Designing a binder against a C40 family peptidase from Parafrankia

The only aromatic residue in this binding site is a tyrosine near the front of the target chain, and much of the binder's contact surface gathers around it. The target is a C40 family peptidase from Parafrankia, and the sequence shown may be one domain of it.

Target sequence: MYIQGQIGIPYLWGGDGPQLTELPDGRVKVTGGFDCSGLTRAAYAAAGVKLPRTAQQQYEAGPLVPAGSFLQPGDLLFFGTGPGDVTHVGIAVSSTQMINAPHRGAVVRIDSIWRNLVGVTRPADRGLR

The binder is a small protein of 63 residues, and this is the version that serves as the first reference.

Starting binder sequence: RRYRYLLQYDPDTGKIKVYLFDADTGFVISSKTYPVEELIEDFPDFFKIAEYNDNPLAVYDVN

Structure prediction before any mutation:
């Protein structure tokens, strides 16, 4: 699955993913990184699904998973202080864990799902096949 | 010590350039260009990214 391969890529605010940079000495380096919603957008693009750029927009795009439903791998997990203040998004890998680009200074990693979950969405059926 | 692939689609040639890089340092070790038919079974998700981006890049584990 595309998203597990991104583990270890640095967080970059506004980042849409890694890129190639040629150094002055001619060597080529993979640079850049993801922010939280850049990671989720890239992961869904790998499954043929277009997501909006920001976490708030991705939450608003839905479709919402009803409260009390079991999580499925690939569900988008949204965090913040409420539905109008979504500040973070991750992707479920189990009922208790997610992959996310959590903040500046971190890398893409697996974390426990945070307590301030605002909601869950399940854009189009991918990766489940 | 840990290697990954970076795939880059070239829309002008319709081929994929695959870079092997050191995931700890970021430095590219080597690269090779492949036709789509050689990679489509191993990296099917990459070709969906190429539909949505003008210059798609994707990273994959070597595992």
């Amino acid at each position: 699955m595309y998203i597990q391969g991104q583990i270890g890529i640095p967080y970059l605010w506004g980042g849409d993913g890694p890129q190639l940079t040629e150094l002055p000495d001619g060597r080529v380096k993979v640079t850049g990184g993801f922010d939280c919603s850049g990671l989720t957008r890239a992961a869904y693009a790998a499954a043929g699904v277009k997501l909006p750029r920001t976490a708030q927009q991705q939450y608003e795009a839905g479709p919402l998973v009803p409260a009390g439903s079991f999580l499925q791998p690939g569900d988008l997990l949204f965090f913040g202080t409420g539905p109008g203040d979504v500040t973070h998004v991750g992707i479920a890998v189990s009922s208790t864990q997610m992959i996310n680009a959590p903040h500046r200074g971190a890398v893409v990693r697996i974390d426990s799902i945070w307590r301030n979950l605002v909601g869950v969405t399940r854009p189009a059926d991918r990766g489940l096949r | 010590r840990r290697y990954r692939y970076l795939l880059q689609y070239d829309p002008d040639t319709g081929k994929i350039k695959v870079y092997l890089f050191d995931a700890d340092t970021g430095f590219v070790i080597s690269s090779k260009t492949y036709p789509v038919e050689e990679l489509i079974e191993d990296f099917p998700d990459f070709f969906k990214i190429a539909e949505y981006n003008d210059n798609p890049l994707a990273v994959y584990d070597v595992n």

No experiment stands behind what follows: the structures and the effects on binding are all computed by models, not measured.

The target's Y2 sits on a helix, and the binder's I49 and A58 both rest against it. I49 belongs to the binder's second helix, which also lies along the target's small residues A45, A46 and G48. A58 belongs to the binder's fourth strand, where L57 meets the target's Q19 and V59 meets I9 and P18. On the other side, the binder's first two strands and the loop after them face a greasier strand region of the target that includes L20, L23, V28 and V30, with the charged R27 and K29 among them. The binder's R4 reaches the backbone of the target's G5 and I7 with a side-chain hydrogen bond. Each variant below is compared with the reference, the best design so far, and replaces it only if it is predicted to be better.

The first variant carries two mutations, D45→Y on the binder's second helix and L57→A on its fourth strand. Its interface with the target is predicted to be about equal to that of the reference, so the reference stays. D45 touches the target's A46; Y45 keeps that contact and adds M1 and Y2. At the other site, L57 lies against the target's Q19, while A57 sits by G17 and P18 and makes a backbone hydrogen bond to Y2. A larger aromatic surface at 45 may offset the smaller side chain at 57, but the two changes are not separated here.

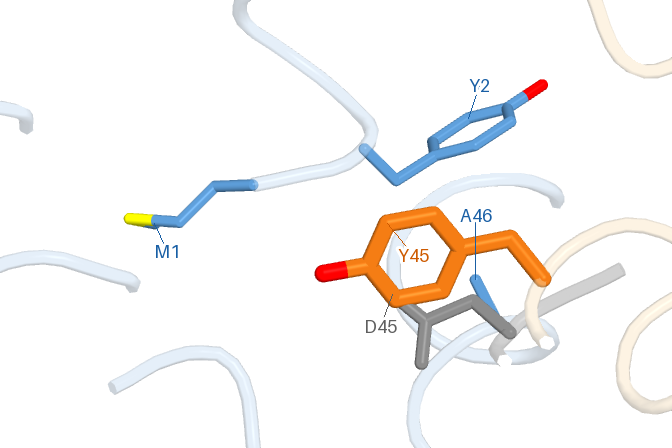
The D45→Y mutation in close-up, with the old side chain in gray, the new one in orange and the target's M1, Y2 and A46 in blue. Here and below, any dashes link polar atoms that lie close in one sampled model; only those that persist from model to model count as bonds in the text.

The next variant combines R4→H on the binder's first strand with Y19→E on its second. Predicted outcome: a loss of affinity, so the reference is kept. In the reference, R4 makes its side-chain hydrogen bond to the backbone of the target's G5 and I7, and Y19 lies against the target's L20. With H4 and E19 in place, the model no longer settles on a reliable placement for either residue. One plausible reason is that glutamate brings a negative charge to a greasy leucine, though the shorter histidine could matter just as much.

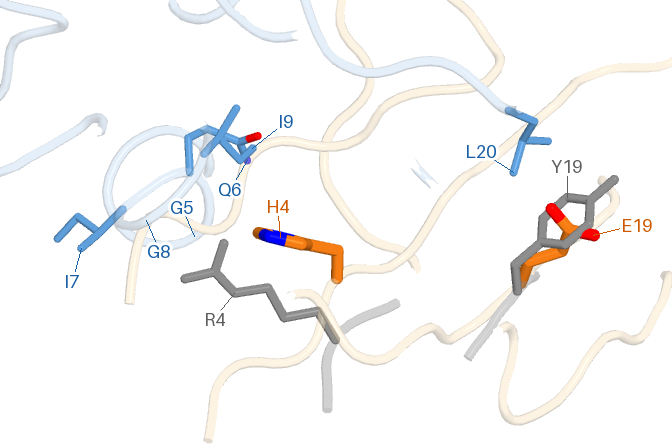
R4→H and Y19→E, with the variant laid onto the earlier design's pose and the target's G5, Q6, I7, G8, I9 and L20 drawn.

I49→L changes one residue on the binder's second helix. Against the reference, it is predicted to leave a better binder, and it becomes the new reference. I49 touches the target's Y2, A45 and A46; L49 keeps the two alanines but loses Y2. Elsewhere, the binder's L6 shifts its contact from the target's V30 to P18. Isoleucine and leucine are equally greasy and equal in size, differing only in where they branch, and the contact list does not explain the gain.

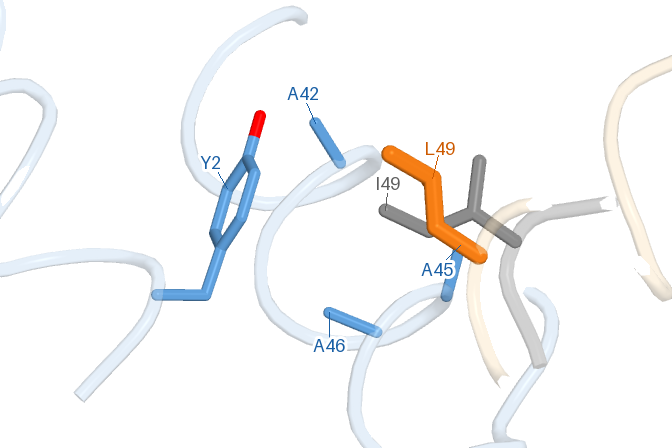
I49→L in close-up, with the target's Y2, A42, A45 and A46.

L57→K returns to the binder's fourth strand. When it is introduced into the reference, binding to the target is predicted to decline sharply, and the reference stands. L57 rests against the target's P18 and Q19, whereas K57 has no placement the model trusts. A likely reason is that lysine's charge is costly to bury where a greasy side chain had been. The uncharged A57 of the first variant, tried alongside D45→Y, came with no such predicted drop.

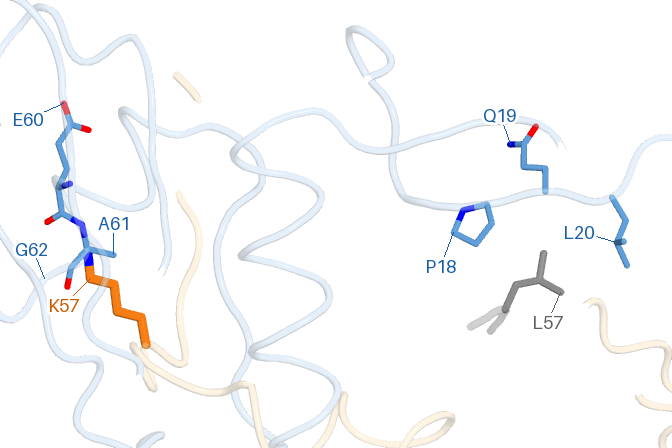
L57→K, with the variant laid onto the earlier design's pose and the target's P18, Q19, L20, E60, A61 and G62 drawn.

P56→A falls in the loop just before that strand. If it is introduced, the predicted verdict for binding is no real change, and the reference remains. Neither P56 nor A56 keeps a lasting contact with the target. The one difference is at a distance: the binder's Y52 loses its side-chain hydrogen bond to the backbone of the target's G48. That loss comes with no visible predicted penalty, which hints that this bond contributes little.

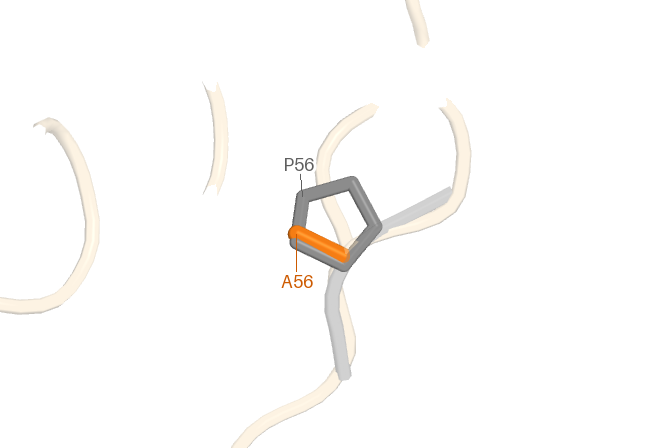
P56→A in close-up, where no target residue is close enough to be drawn.

L49→Y tests the second helix again, at the position that now holds leucine. Its interface with the target is likely worse than that of the reference, by the model's estimate, and L49 is retained. Y49 still meets the target's A45 and A46 and even adds A42, while the binder's D45 loses its contact with Y2. More contact is therefore not better here. Tyrosine's bulk and polar hydroxyl may suit this alanine-lined surface less well than a compact, greasy side chain.

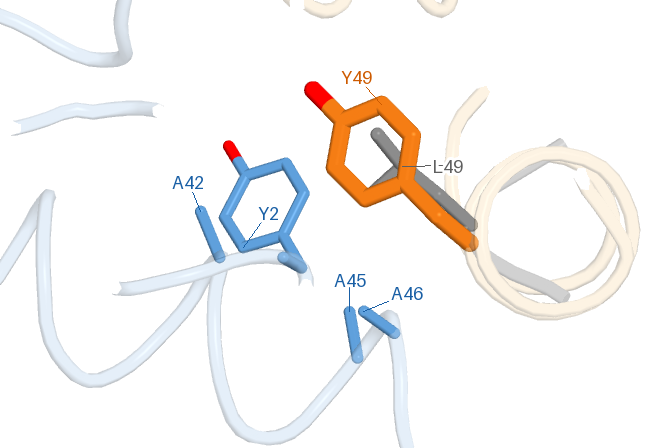
L49→Y in close-up, with the target's Y2, A42, A45 and A46.

The following variant pairs R4→K on the binder's first strand with N53→Y in the loop after its second helix. Predicted outcome: a gain of affinity, so both mutations enter the reference. K4 keeps the side-chain hydrogen bond to the backbone of the target's G5 and I7 that R4 made. N53 has no lasting contact with the target, while Y53 lies against A45. The new aromatic contact is a reasonable candidate for the gain, but the pair was tested only together.

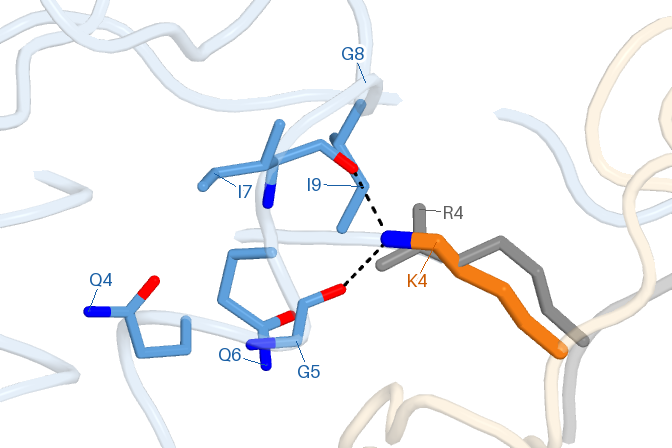
R4→K in close-up, with the target's Q4, G5, Q6, I7, G8 and I9.

G26→F, in the loop after the binder's second strand, is joined by Y52→I on its second helix. Against the reference, the pair is predicted to leave a better binder, and both are carried forward. G26 offers only its backbone, paired by a hydrogen bond with the backbone of the target's V30. F26 keeps that bond and adds a side chain that covers the target's P10, K29 and V30. I52 holds the contacts Y52 had with the target's A45, G48 and K50 but gives up the side-chain hydrogen bond to G48's backbone. The extra greasy surface at 26 may outweigh that lost bond, although the shares of the two mutations are unknown.

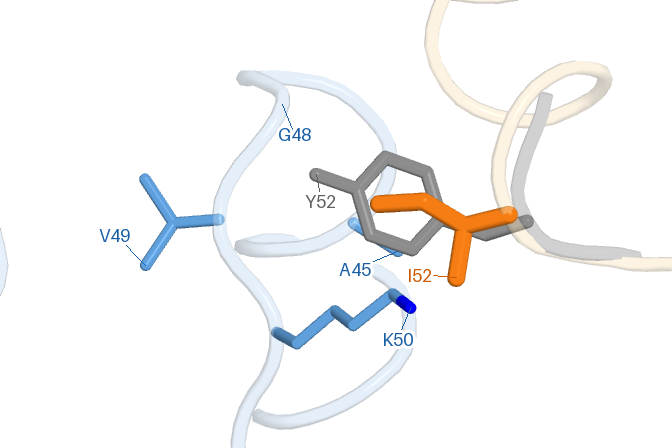
Y52→I in close-up, with the target's A45, G48, V49 and K50.

F21→Y on the binder's second strand comes with A58→E on its fourth. When both are introduced into the reference, binding to the target is predicted to fall steeply, so neither is kept. F21 sits against the target's V30 and A58 against Y2; as Y21 and E58, neither has a dependable modelled position. Placing glutamate's charge where a small, nonpolar alanine had met an aromatic ring is one likely cause, but the variant cannot say how much F21→Y adds.

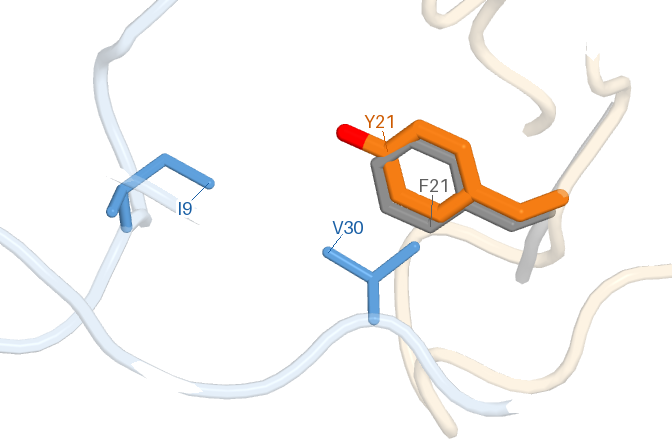
F21→Y in close-up, with the target's I9 and V30.

D45→E, on the second helix, keeps the negative charge and lengthens the side chain slightly. If it is introduced, the predicted verdict for binding is no clear change, and D45 stays in the reference. D45 makes a side-chain hydrogen bond to the backbone of the target's Y2 and touches A46. E45 loses the bond but touches both Y2 and A46, and the binder's L49 regains contact with Y2. These modest exchanges may roughly cancel.

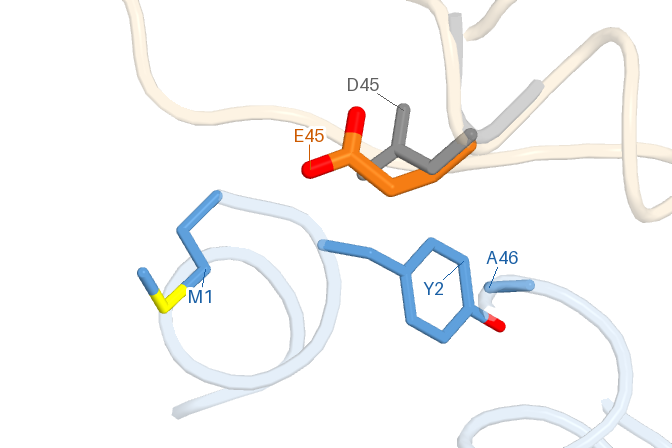
D45→E in close-up, with the target's M1, Y2 and A46.

Next come K48→R on the binder's second helix and Y60→F on its fourth strand. The interface of this variant is likely better than that of the reference, according to the prediction, and it becomes the new reference. R48 keeps K48's contacts with the target's A46, A47 and G48 and adds a side-chain hydrogen bond to the backbone of A46. F60 stays against the target's Y2, as Y60 did, without the hydroxyl. The binder's L49 also gains contact with Y2, while D45 loses its hydrogen bond there. The added bond from R48 may help, but the two mutations arrive together and share the credit.

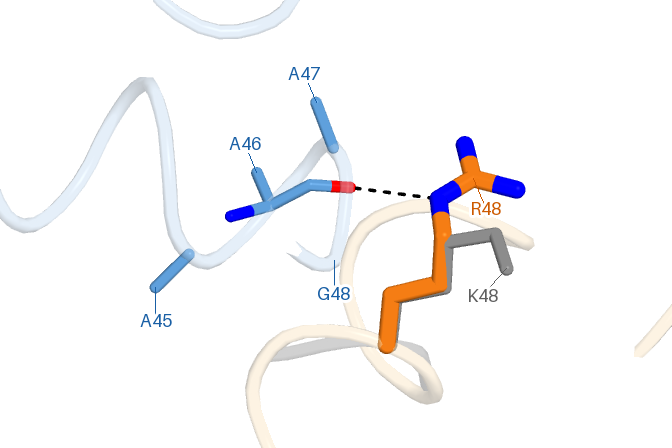
K48→R in close-up, with the target's A45, A46, A47 and G48.

F60→D changes the fourth-strand residue that faces the target's Y2. Predicted outcome: a large loss of affinity, and F60 is kept. D60 leaves Y2 and only grazes the target's Q4 and G5. The binder's A58 gains a backbone hydrogen bond to Q6 and a contact with I9, but D45 loses Y2, and R48 loses its packing against A46 and A47. With no other mutation present, the drop belongs to this one: a short, charged side chain is probably a poor replacement for an aromatic ring beside a tyrosine.

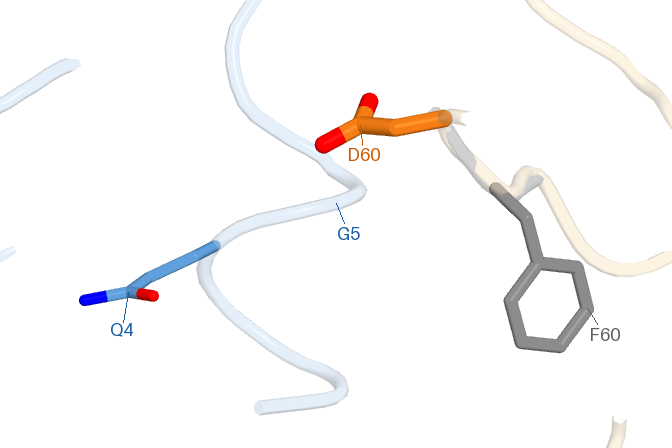
F60→D, with the old binder laid onto the new pose and the target's Q4 and G5 drawn.

F21→Y now appears with F60→E, again a second-strand and a fourth-strand change. Against the reference, the pair is predicted to leave a much poorer binder, and it is set aside. Y21 keeps the contact with the target's V30, but E60 has only a marginal touch on Y2. The binder's L49 loses Y2 and A46, while L6 gains P18. The acid at 60 is the likelier culprit, since D60 alone is also predicted to be very harmful, yet some cost from Y21 cannot be excluded.

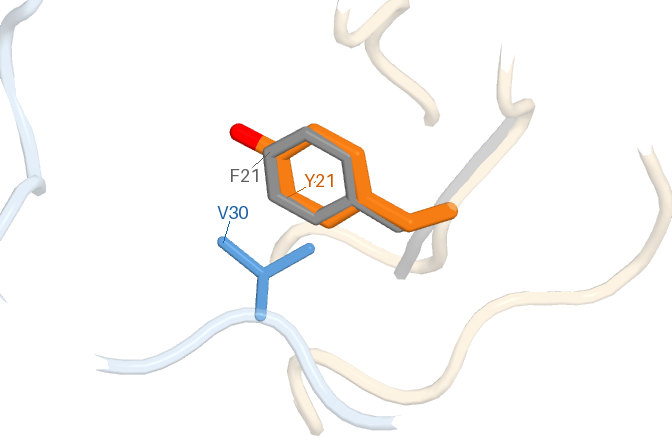
F21→Y in close-up, with the target's V30.

R1→M at the start of the binder's first strand is combined with F27→E in the loop after its second strand. When both are introduced into the reference, binding to the target is predicted to hold about steady, and the reference does not change. Neither R1 nor M1 keeps a lasting contact with the target. F27 covers the target's L23, R27 and K29; E27 gives up L23, stays against K29 and forms a salt bridge with R27. Nearby, the binder's T25 gains a backbone hydrogen bond to K29, V28 gains contact with K29, and F26 loses it, while Y53 forms a hydrogen bond to R41. Opposite charges meeting may make up for the lost greasy contact.

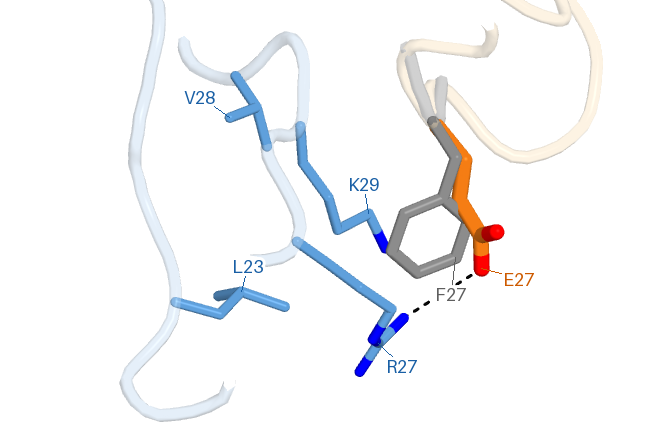
F27→E in close-up, with the target's L23, R27, V28 and K29.

The same F27→E returns with a different partner, D12→K, in a loop between the binder's first two strands. If the pair is introduced, the predicted verdict for binding is again no clear change, and the reference stays. Residue 12 has no lasting contact with the target as either aspartate or lysine. E27 repeats its salt bridge with the target's R27 and its contact with K29, and the neighboring shifts recur, except that Y53 now packs against R41 instead of bonding to it. The trade at 27 again looks balanced.

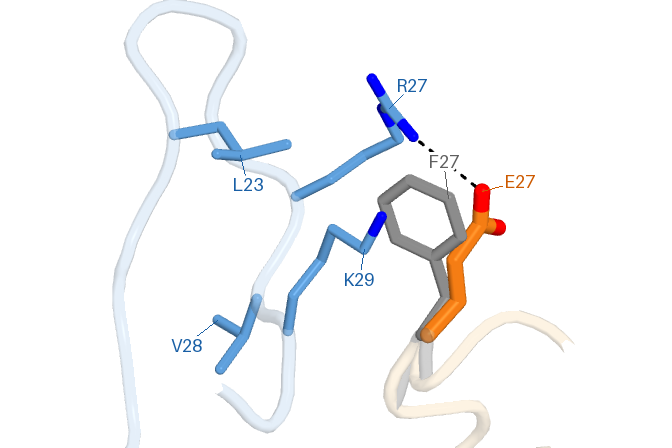
F27→E in close-up beside the target's L23, R27, V28 and K29, here from the variant that also carries D12→K.

I16→V on the binder's second strand and D54→P in the loop after its second helix make up the last variant. Its interface is predicted to be about equal to that of the reference, which therefore stands. None of the four side chains, old or new, has a lasting contact with the target, which fits the flat result.

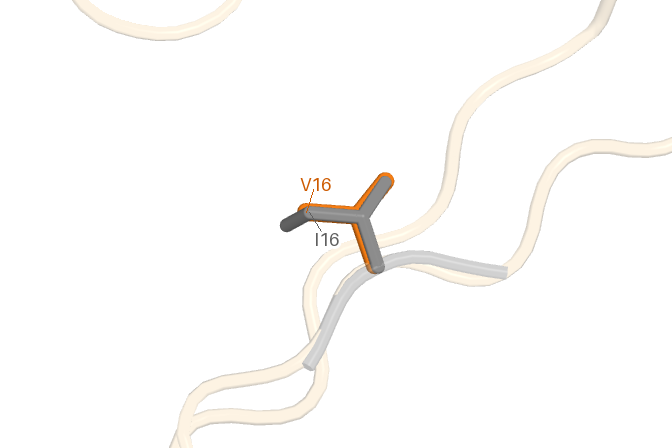
I16→V in close-up, where no target residue is close enough to be drawn.

The best design overall is thus the variant that brought in K48→R and Y60→F, on top of R4→K, G26→F, I49→L, Y52→I and N53→Y. It is predicted to bind far better than the starting design.

Final binder sequence: RRYKYLLQYDPDTGKIKVYLFDADTFFVISSKTYPVEELIEDFPDFFRLAEIYDNPLAVFDVN

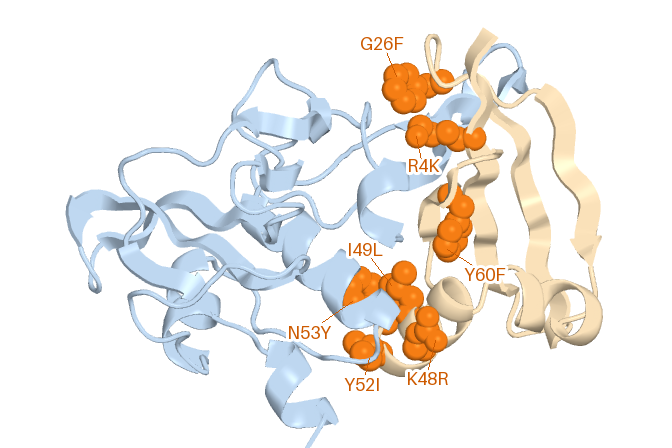
The whole final complex, with the target in pale blue, the binder in pale orange and the side chains that differ from the start as orange spheres.

What does this target want from a binder? Around its Y2, the predictions favor an aromatic residue at binder position 60. Aspartate there is predicted to be very damaging by itself, and glutamate does as badly alongside F21→Y. Along the target's alanines, they favor leucine at 49 over both isoleucine and tyrosine. Isoleucine at 52, tyrosine at 53 and arginine at 48 all belong to the best design, but each arrived with a partner, so its own value is unproven.

Near the target's P18 and Q19, position 57 suits an uncharged side chain: leucine is kept, alanine looks tolerable in company with D45→Y, and lysine is strongly disfavored. By the target's G5 and I7, a long, positively charged side chain at 4, arginine or lysine, keeps the hydrogen bond to the backbone. Histidine was tried only with Y19→E, so its own cost is open.

On the strand side, phenylalanine at 26 adds contact while keeping the backbone pairing with the target's V30, though its gain is shared with Y52→I. Position 27 accepts either a greasy ring or an acid that can pair with the target's R27, and position 45 is similarly tolerant. Phenylalanine at 21 is the safer choice, since tyrosine appears only in variants predicted to be much worse, each time beside a new acid. The clearest thing to avoid is a charge placed where a greasy side chain meets the target's Y2 or P18. An acid earns its place only where, as at R27, the target offers an opposite charge or a backbone to bond with.